How does an antibody grip a surface made mostly of side chains that are comfortable in water? This site on YcnE, a putative monooxygenase from Bacillota, is largely helical and rich in glutamate and glutamine, with few greasy groups to bury. A binder has to repay those polar residues for the water it displaces.

The target sequence: MKTKENLLLNVTYTTKPGKRTEFIKTLTQLGVVEQSKQESGNIRYDYFYPLNSDDQLYLVEIWEDSKALALHTQTEHYKQLQSCKNEYLMHTQIEKFYICTTQ

The starting antibody Fv: VH: QVQLVQSGAEVKKPGASVKVSCKASGYDFEFYLIHWVRQAPGQGLEWVGWIYPKLGNTFYAQKFRGRVTMTRDTSISTAYMELSRLRSDDTAVYYCARPFGVIPSQVFAFGPWGRGTLVTVSS VL: QAVLTQPPSVSGAPGQRVTISCTGSSSNGRGFYGIHWYQQLPGTAPKLLIYEDNKRPSGVPDRFSGSKSGTSASLAITGLQAEDEADYYCQSREIGSYNVVFGGGTQLTVL

This is the structural model for those sequences.
Amino acid sequence: MKTKENLLLNVTYTTKPGKRTEFIKTLTQLGVVEQSKQESGNIRYDYFYPLNSDDQLYLVEIWEDSKALALHTQTEHYKQLQSCKNEYLMHTQIEKFYICTTQ
Amino acid sequence: QVQLVQSGAEVKKPGASVKVSCKASGYDFEFYLIHWVRQAPGQGLEWVGWIYPKLGNTFYAQKFRGRVTMTRDTSISTAYMELSRLRSDDTAVYYCARPFGVIPSQVFAFGPWGRGTLVTVSS
Amino acid sequence: QAVLTQPPSVSGAPGQRVTISCTGSSSNGRGFYGIHWYQQLPGTAPKLLIYEDNKRPSGVPDRFSGSKSGTSASLAITGLQAEDEADYYCQSREIGSYNVVFGGGTQLTVL
């Protein structure tokens, strides 16, 4: 039996006041969501609204391995996301986990 | 009603620059890409690049990188494409186009188009 | 370099059905996003005819339809009319790329 280790990233974006909706519109127009999901090593790339905050946005990423995540950081859509962060974001928190699956 | 109104025809000499404008109305200009597409006489369509007006960030087709600059003025809902070091083979109609819609599958389908701006490069 | 290949010309008689093919050659092995089709009448800007393989914008007659199978897409025009005489372009981009690719265009002649 072979245990497969995946990378889980829980990302919390704290947006500037009133900028959350605009941030999502921007990510959508720049294709960040769709293109990240289409990367061969991507298992999950989904954005979520927290129930009790107007200025936070959660991103859950699951990558096959660390090589897949490294390739993601070299994509044009990743660079576009990075270029817009100063306009929209006050703070980014990232929690990284190795997760295991069994058959 | 969504409209994209482009500037008038231009005649330029080789080595010059041209700046074409595209004025948008009838929608929220800042939050839609503006694509630029050209068509040489008797030829097919050729994509030049896009600008995202809210942030001013751009992506250019490699063929034009280094010669094209796309800008905008959000206060007048206008996008611009400037092409420098013009050659005779830059003679074309230059179109601006907006995405058909706002969901990911529609952002790179071109819905409204401007009528085009003829740029003629001749000595 | 990604390429979308179309026949240079097709023809048909009034009332007949014609099809225009669009075949993708991917440079990154990932394939293409949805295929979009445009009609360009002489002296006018292109007009979106079909998006996302088979969807019609409001105002496009249902005698225009699209389909996609594997790396090939097809535009079908039934009940061919004289005013359908135009150039037709397919367009897409490779998965993971911003680079927009147009097919070379197909000139439709109505005989």

All structures and binding effects here are computed, not measured, and may be mistaken. Binder residues are marked heavy or light, and unmarked residues belong to the target. Numbering runs sequentially along each chain, without an antibody scheme. Each trial is made on, and compared with, the best design so far, and a change carries forward only where stated.

## Trial 1: Heavy position 33

Heavy Leu33→Val shortens a CDR-H1 residue whose backbone hydrogen-bonds to Gln29. Predicted affinity stays about level. Valine keeps the bond and rests against Gln29, and the heavy Gly101 backbone adds its own bond there. A backbone interaction can plausibly survive a modest change of side chain.

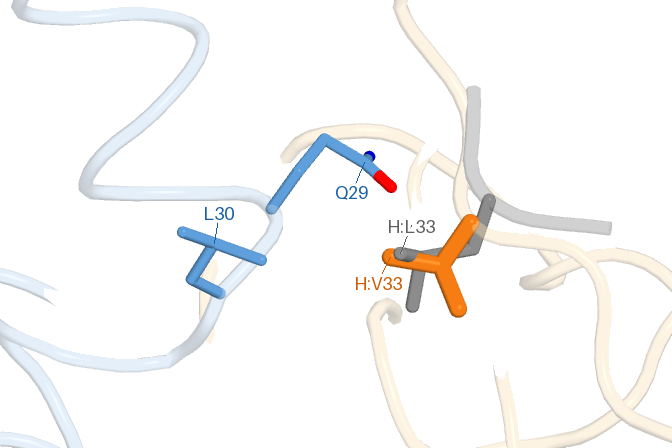
Heavy Leu33→Val beside Gln29 and Leu30, with the old side chain gray, the new one orange and target residues blue. Here and below, any dashes link polar atoms that lie close in one sampled model; some don't hold up in repeat predictions, and the text doesn't count them.

## Trial 2: Light position 33

Light Tyr33→Asn replaces a ring that lies against Gln38. The predicted effect is neutral. Asparagine hydrogen-bonds to Gln38 instead, while Gln35 trades its bond to light Arg93 for bonds to the backbones of light Gly96 and light Ser97. The gains and losses may cancel.

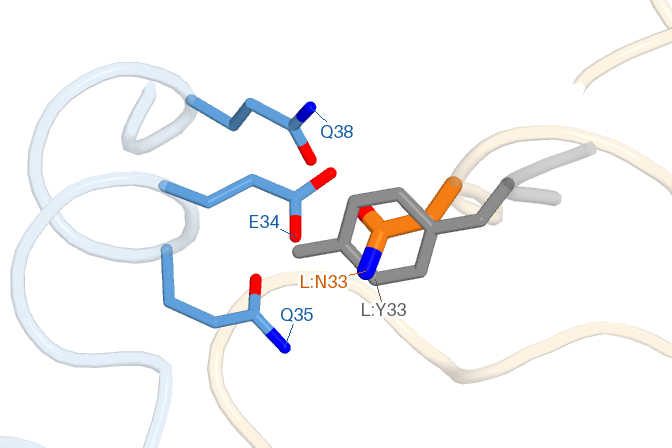
Light Tyr33→Asn with Glu34, Gln35 and Gln38.

## Trial 3: Heavy positions 33 and 59

Heavy Leu33→Gln alters the backbone partner of Gln29, and heavy Phe59→Arg removes a ring touching Glu76. Predicted affinity falls sharply. Glutamine keeps the original bond and adds one to the Gln29 backbone, while arginine finds no lasting partner, even in acidic Glu76. Polar contacts also appear elsewhere, so the contacts do not readily explain so large a loss.

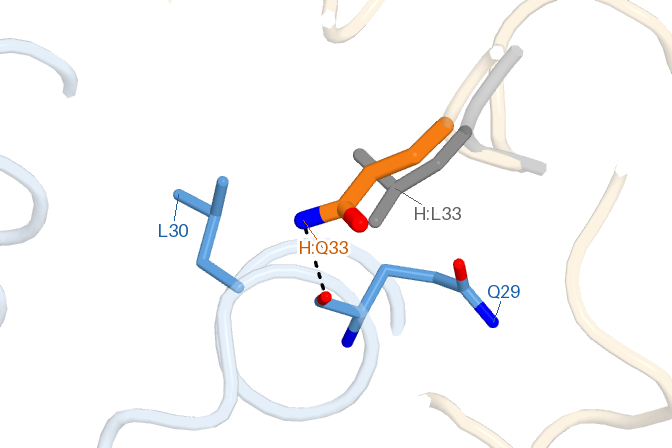
Heavy Leu33→Gln with Gln29 and Leu30.

## Trial 4: Heavy position 52

Heavy Tyr52→Thr shrinks a CDR-H2 residue that hydrogen-bonds to Thr26 and nestles against Thr26, Gln29 and Leu30. This is expected to hurt binding badly. The antibody adopts a different pose, with threonine against His91. Threonine has a hydroxyl too, but probably lacks the reach and breadth to hold the original arrangement.

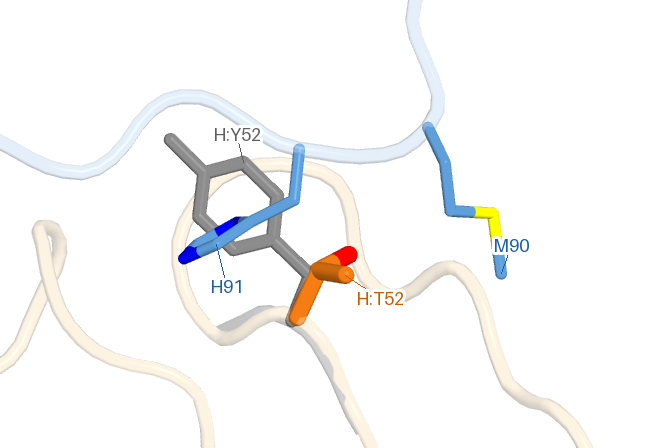
Heavy Tyr52→Thr with Met90 and His91, the old binder overlaid on the new pose.

## Trial 5: Heavy position 59

Heavy Phe59→Ala strips away the ring next to Glu76. Predicted binding is essentially unchanged. Alanine makes no persistent contact, and the heavy Thr58 backbone gains a bond to Gln80. The ring seems dispensable, suggesting that trial 3 suffers from the residues it introduces.

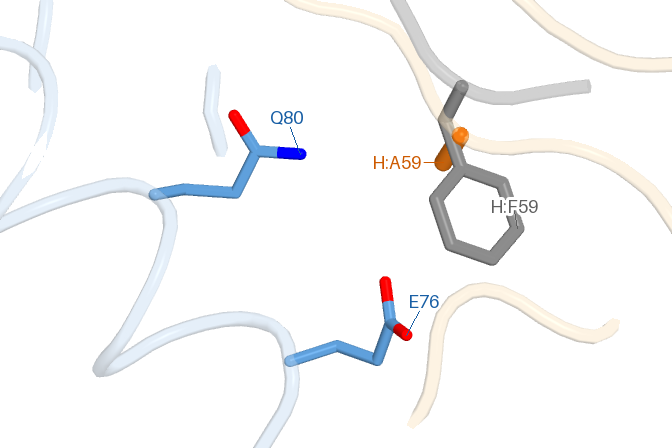
Heavy Phe59→Ala with Glu76 and Gln80.

## Trial 6: Heavy position 54

Heavy Lys54→His replaces a lysine that forms a salt bridge with Glu22 but sits near positively charged Lys19. It is expected neither to help nor to hurt. Histidine hydrogen-bonds to Glu22 and Tyr88. Giving up an attraction and a repulsion together may be an even trade.

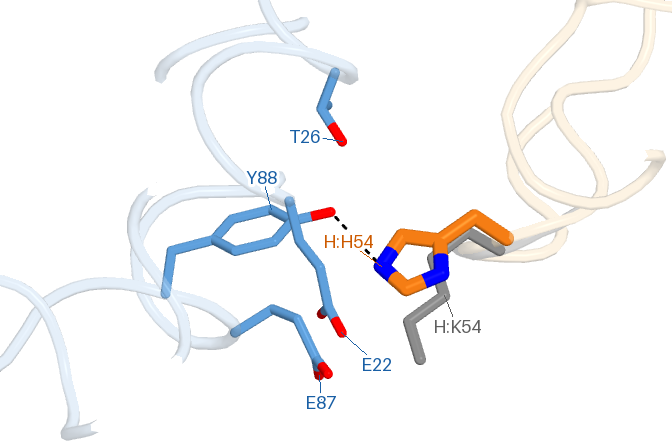
Heavy Lys54→His among Glu22, Thr26, Glu87 and Tyr88.

## Trial 7: Heavy positions 32 and 102

Heavy Tyr32→Leu comes with heavy Val102→Glu. The tyrosine only grazes Gln29, and the valine brushes Thr28 and Gln29. Predicted affinity rises, and both changes carry forward. Leucine now sits against Gln29, while glutamate remains peripheral. A closer fit by the branched side chain is a plausible reason, though neither change is tested alone.

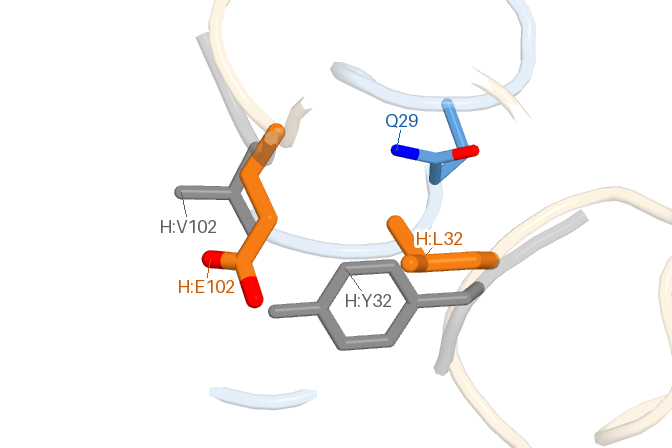
Heavy Val102→Glu and heavy Tyr32→Leu with Gln29.

## Trial 8: Heavy position 34

Heavy Ile34→Met changes a residue with no consistent target contact. Predicted affinity hardly moves. Methionine also stays clear of YcnE, which probably explains the tolerance, although a backbone bond between light Gly96 and Glu76 disappears.

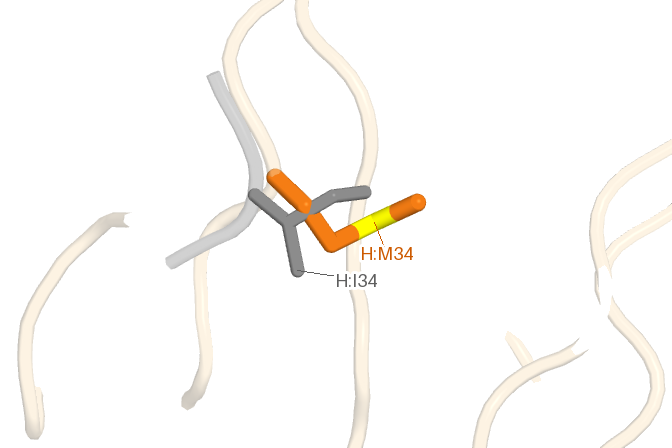
Heavy Ile34→Met, with no target residue near enough to draw.

## Trial 9: Heavy position 57

Heavy Asn57→Asp puts a charge on a hydrogen-bond partner of Gln80. The predicted effect is negative. Aspartate keeps the bond and nearly the same shape, so charge is the likely cause. A carboxylate is costlier to pull out of water, and this one faces a helix that already carries Glu76 and Glu87.

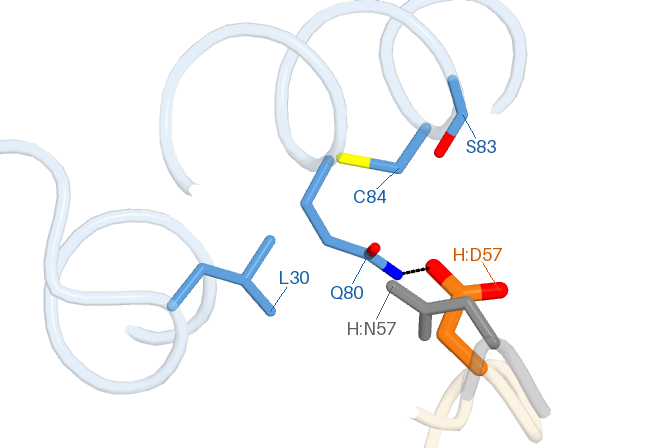
Heavy Asn57→Asp with Leu30, Gln80, Ser83 and Cys84.

## Trial 10: Heavy position 52

Heavy Tyr52→Glu swaps the ring that bonds to Thr26 and covers Thr26 and Gln29 for a flexible acid. This is predicted to diminish binding greatly. The complex cannot be placed reliably, leaving no new contacts to interpret. As with threonine, losing the broad aromatic surface probably matters.

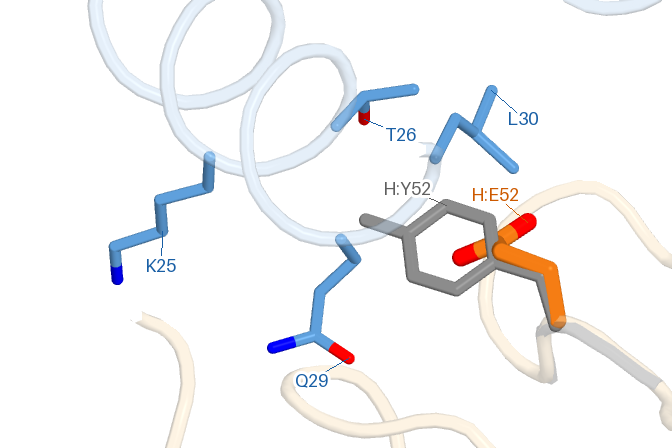
Heavy Tyr52→Glu overlaid on the earlier design's pose, with Lys25, Thr26, Gln29 and Leu30.

## Trial 11: Light position 95

Light Ile95→Arg lengthens a CDR-L3 residue that scarcely reaches Gln38 and Glu39. The change is predicted to boost binding and is kept. Arginine lies along Gln38, and light Arg30 now touches that residue and bonds to its backbone. Greater reach likely helps, and positive charge may suit a patch flanked by Glu34 and Glu39, though the new arginine forms no salt bridge.

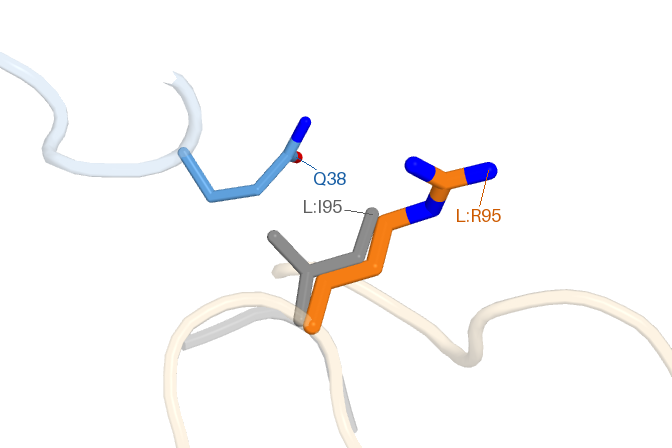
Light Ile95→Arg with Gln38, the old binder overlaid on the new pose.

## Trial 12: Heavy positions 31 and 107

Heavy Phe31→Arg replaces a ring resting on Glu22 and Lys25, while heavy Val107→Asn replaces a nonpolar neighbour of Gln29. Together they are expected to hurt. Arginine brings its charge close to the like charge of Lys25. Asparagine bonds to the Gln29 backbone, but heavy Leu33 loses its hold on Gln29. Repulsion, lost packing or both could be responsible.

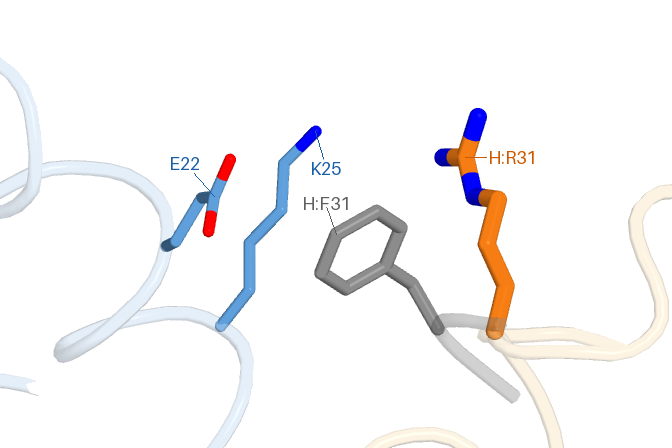
Heavy Phe31→Arg with Glu22 and Lys25.

## Trial 13: Heavy positions 52 and 59

Heavy Tyr52→Leu and heavy Phe59→Ile replace two rings, the first against Thr26, Gln29 and Leu30, the second against Glu76. Predicted affinity falls. Leucine retains Gln29 and Leu30 but loses Thr26, hydrogen bond included, while isoleucine touches Glu76 and Gln80. Since alanine is tolerated at heavy position 59 in the starting design, the missing tyrosine is the likelier cause, though the pair cannot establish that.

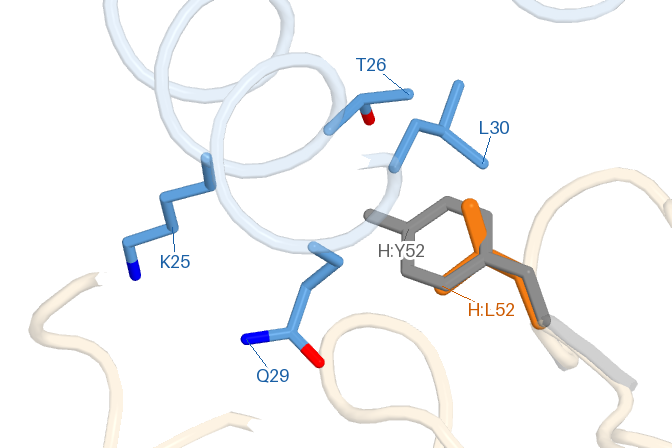
Heavy Tyr52→Leu with Lys25, Thr26, Gln29 and Leu30.

## Trial 14: Heavy positions 58 and 99

Heavy Thr58→His alters a residue whose backbone bonds to Gln80, and heavy Pro99→Leu one that just skims Gln29. The predicted effect is negative. Both positions keep those contacts, yet heavy Leu33 loses its bond to Gln29, and heavy Pro104 takes over from heavy Val107 against it. Removing a rigid proline may rearrange CDR-H3, though histidine could also contribute.

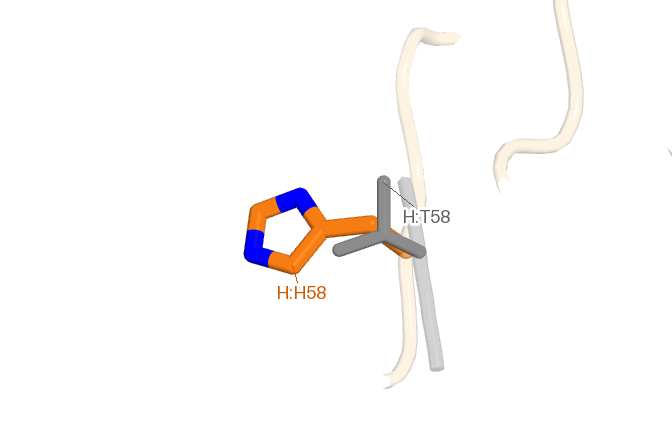
Heavy Thr58→His, with no target residue close enough to show.

## Trial 15: Light position 96

Light Gly96→Ala adds a methyl group where glycine makes only glancing contact with Gln35, Gln38 and His77. This is expected to help, and it carries forward. Alanine fits against Gln38 and Glu39, and light Arg95 gains a hydrogen bond to Gln38. The methyl may fill a small gap and steady the loop.

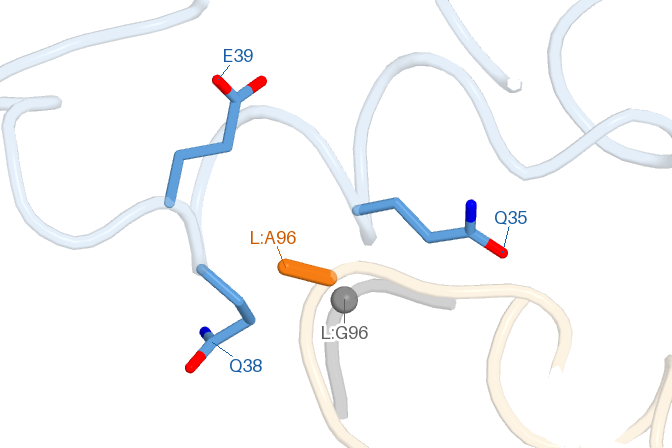
Light Gly96→Ala with Gln35, Gln38 and Glu39.

## Trial 16: Heavy positions 50 and 102

Heavy Trp50→Met removes a ring spanning Leu30 and Gln80, and heavy Glu102→Asp shortens a residue at the fringe of Thr28 and Gln29. The pair is predicted to diminish binding. Methionine makes no stable contact, aspartate stays marginal, and light Arg93 loses a salt bridge to Glu34. Losing tryptophan's bridge between helices is a plausible cause, but is not tested separately.

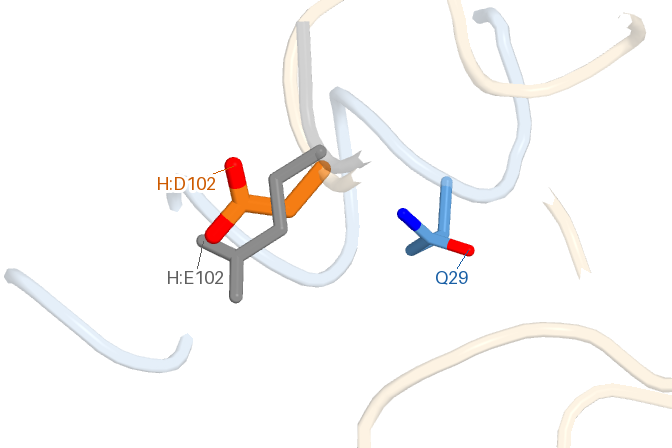
Heavy Glu102→Asp with Gln29.

## What this target wants

The best design overall comes from trial 15. It combines heavy Tyr32→Leu, heavy Val102→Glu, light Ile95→Arg and light Gly96→Ala. Its predicted binding is far better than the starting design's, and its interface is modelled with confidence.

Its sequence: VH: QVQLVQSGAEVKKPGASVKVSCKASGYDFEFLLIHWVRQAPGQGLEWVGWIYPKLGNTFYAQKFRGRVTMTRDTSISTAYMELSRLRSDDTAVYYCARPFGEIPSQVFAFGPWGRGTLVTVSS VL: QAVLTQPPSVSGAPGQRVTISCTGSSSNGRGFYGIHWYQQLPGTAPKLLIYEDNKRPSGVPDRFSGSKSGTSASLAITGLQAEDEADYYCQSRERASYNVVFGGGTQLTVL

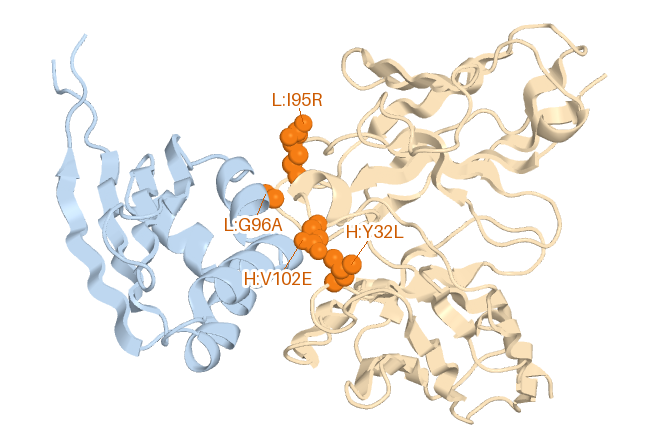
The whole final complex, with the target pale blue, the binder pale orange and side chains that differ from the start as orange spheres.

The predictions favor an aromatic centre on this polar site. Heavy Tyr52 has the strongest support, offering a ring for Gln29 and Leu30 and a hydrogen bond for Thr26. Heavy Trp50 and the untested light Tyr98 each span Leu30 and Gln80. Around Gln29, the favored design places nonpolar side chains at heavy positions 32, 33 and 107 and keeps heavy Pro99, although most of that evidence comes from paired changes.

Near Gln38 and Glu39, the predictions prefer a long, positive arginine at light position 95 and alanine over glycine at light position 96. Heavy positions 34, 54 and 59 and light position 33 each tolerate a substitution.

The predictions argue against shrinking the central rings, putting an acid in place of neutral heavy Asn57 and, less certainly, bringing positive charge near Lys25 from heavy position 31. Extra hydrogen bonds alone do not reliably raise predicted affinity here, whereas each predicted gain comes with a glancing contact turning into closer packing.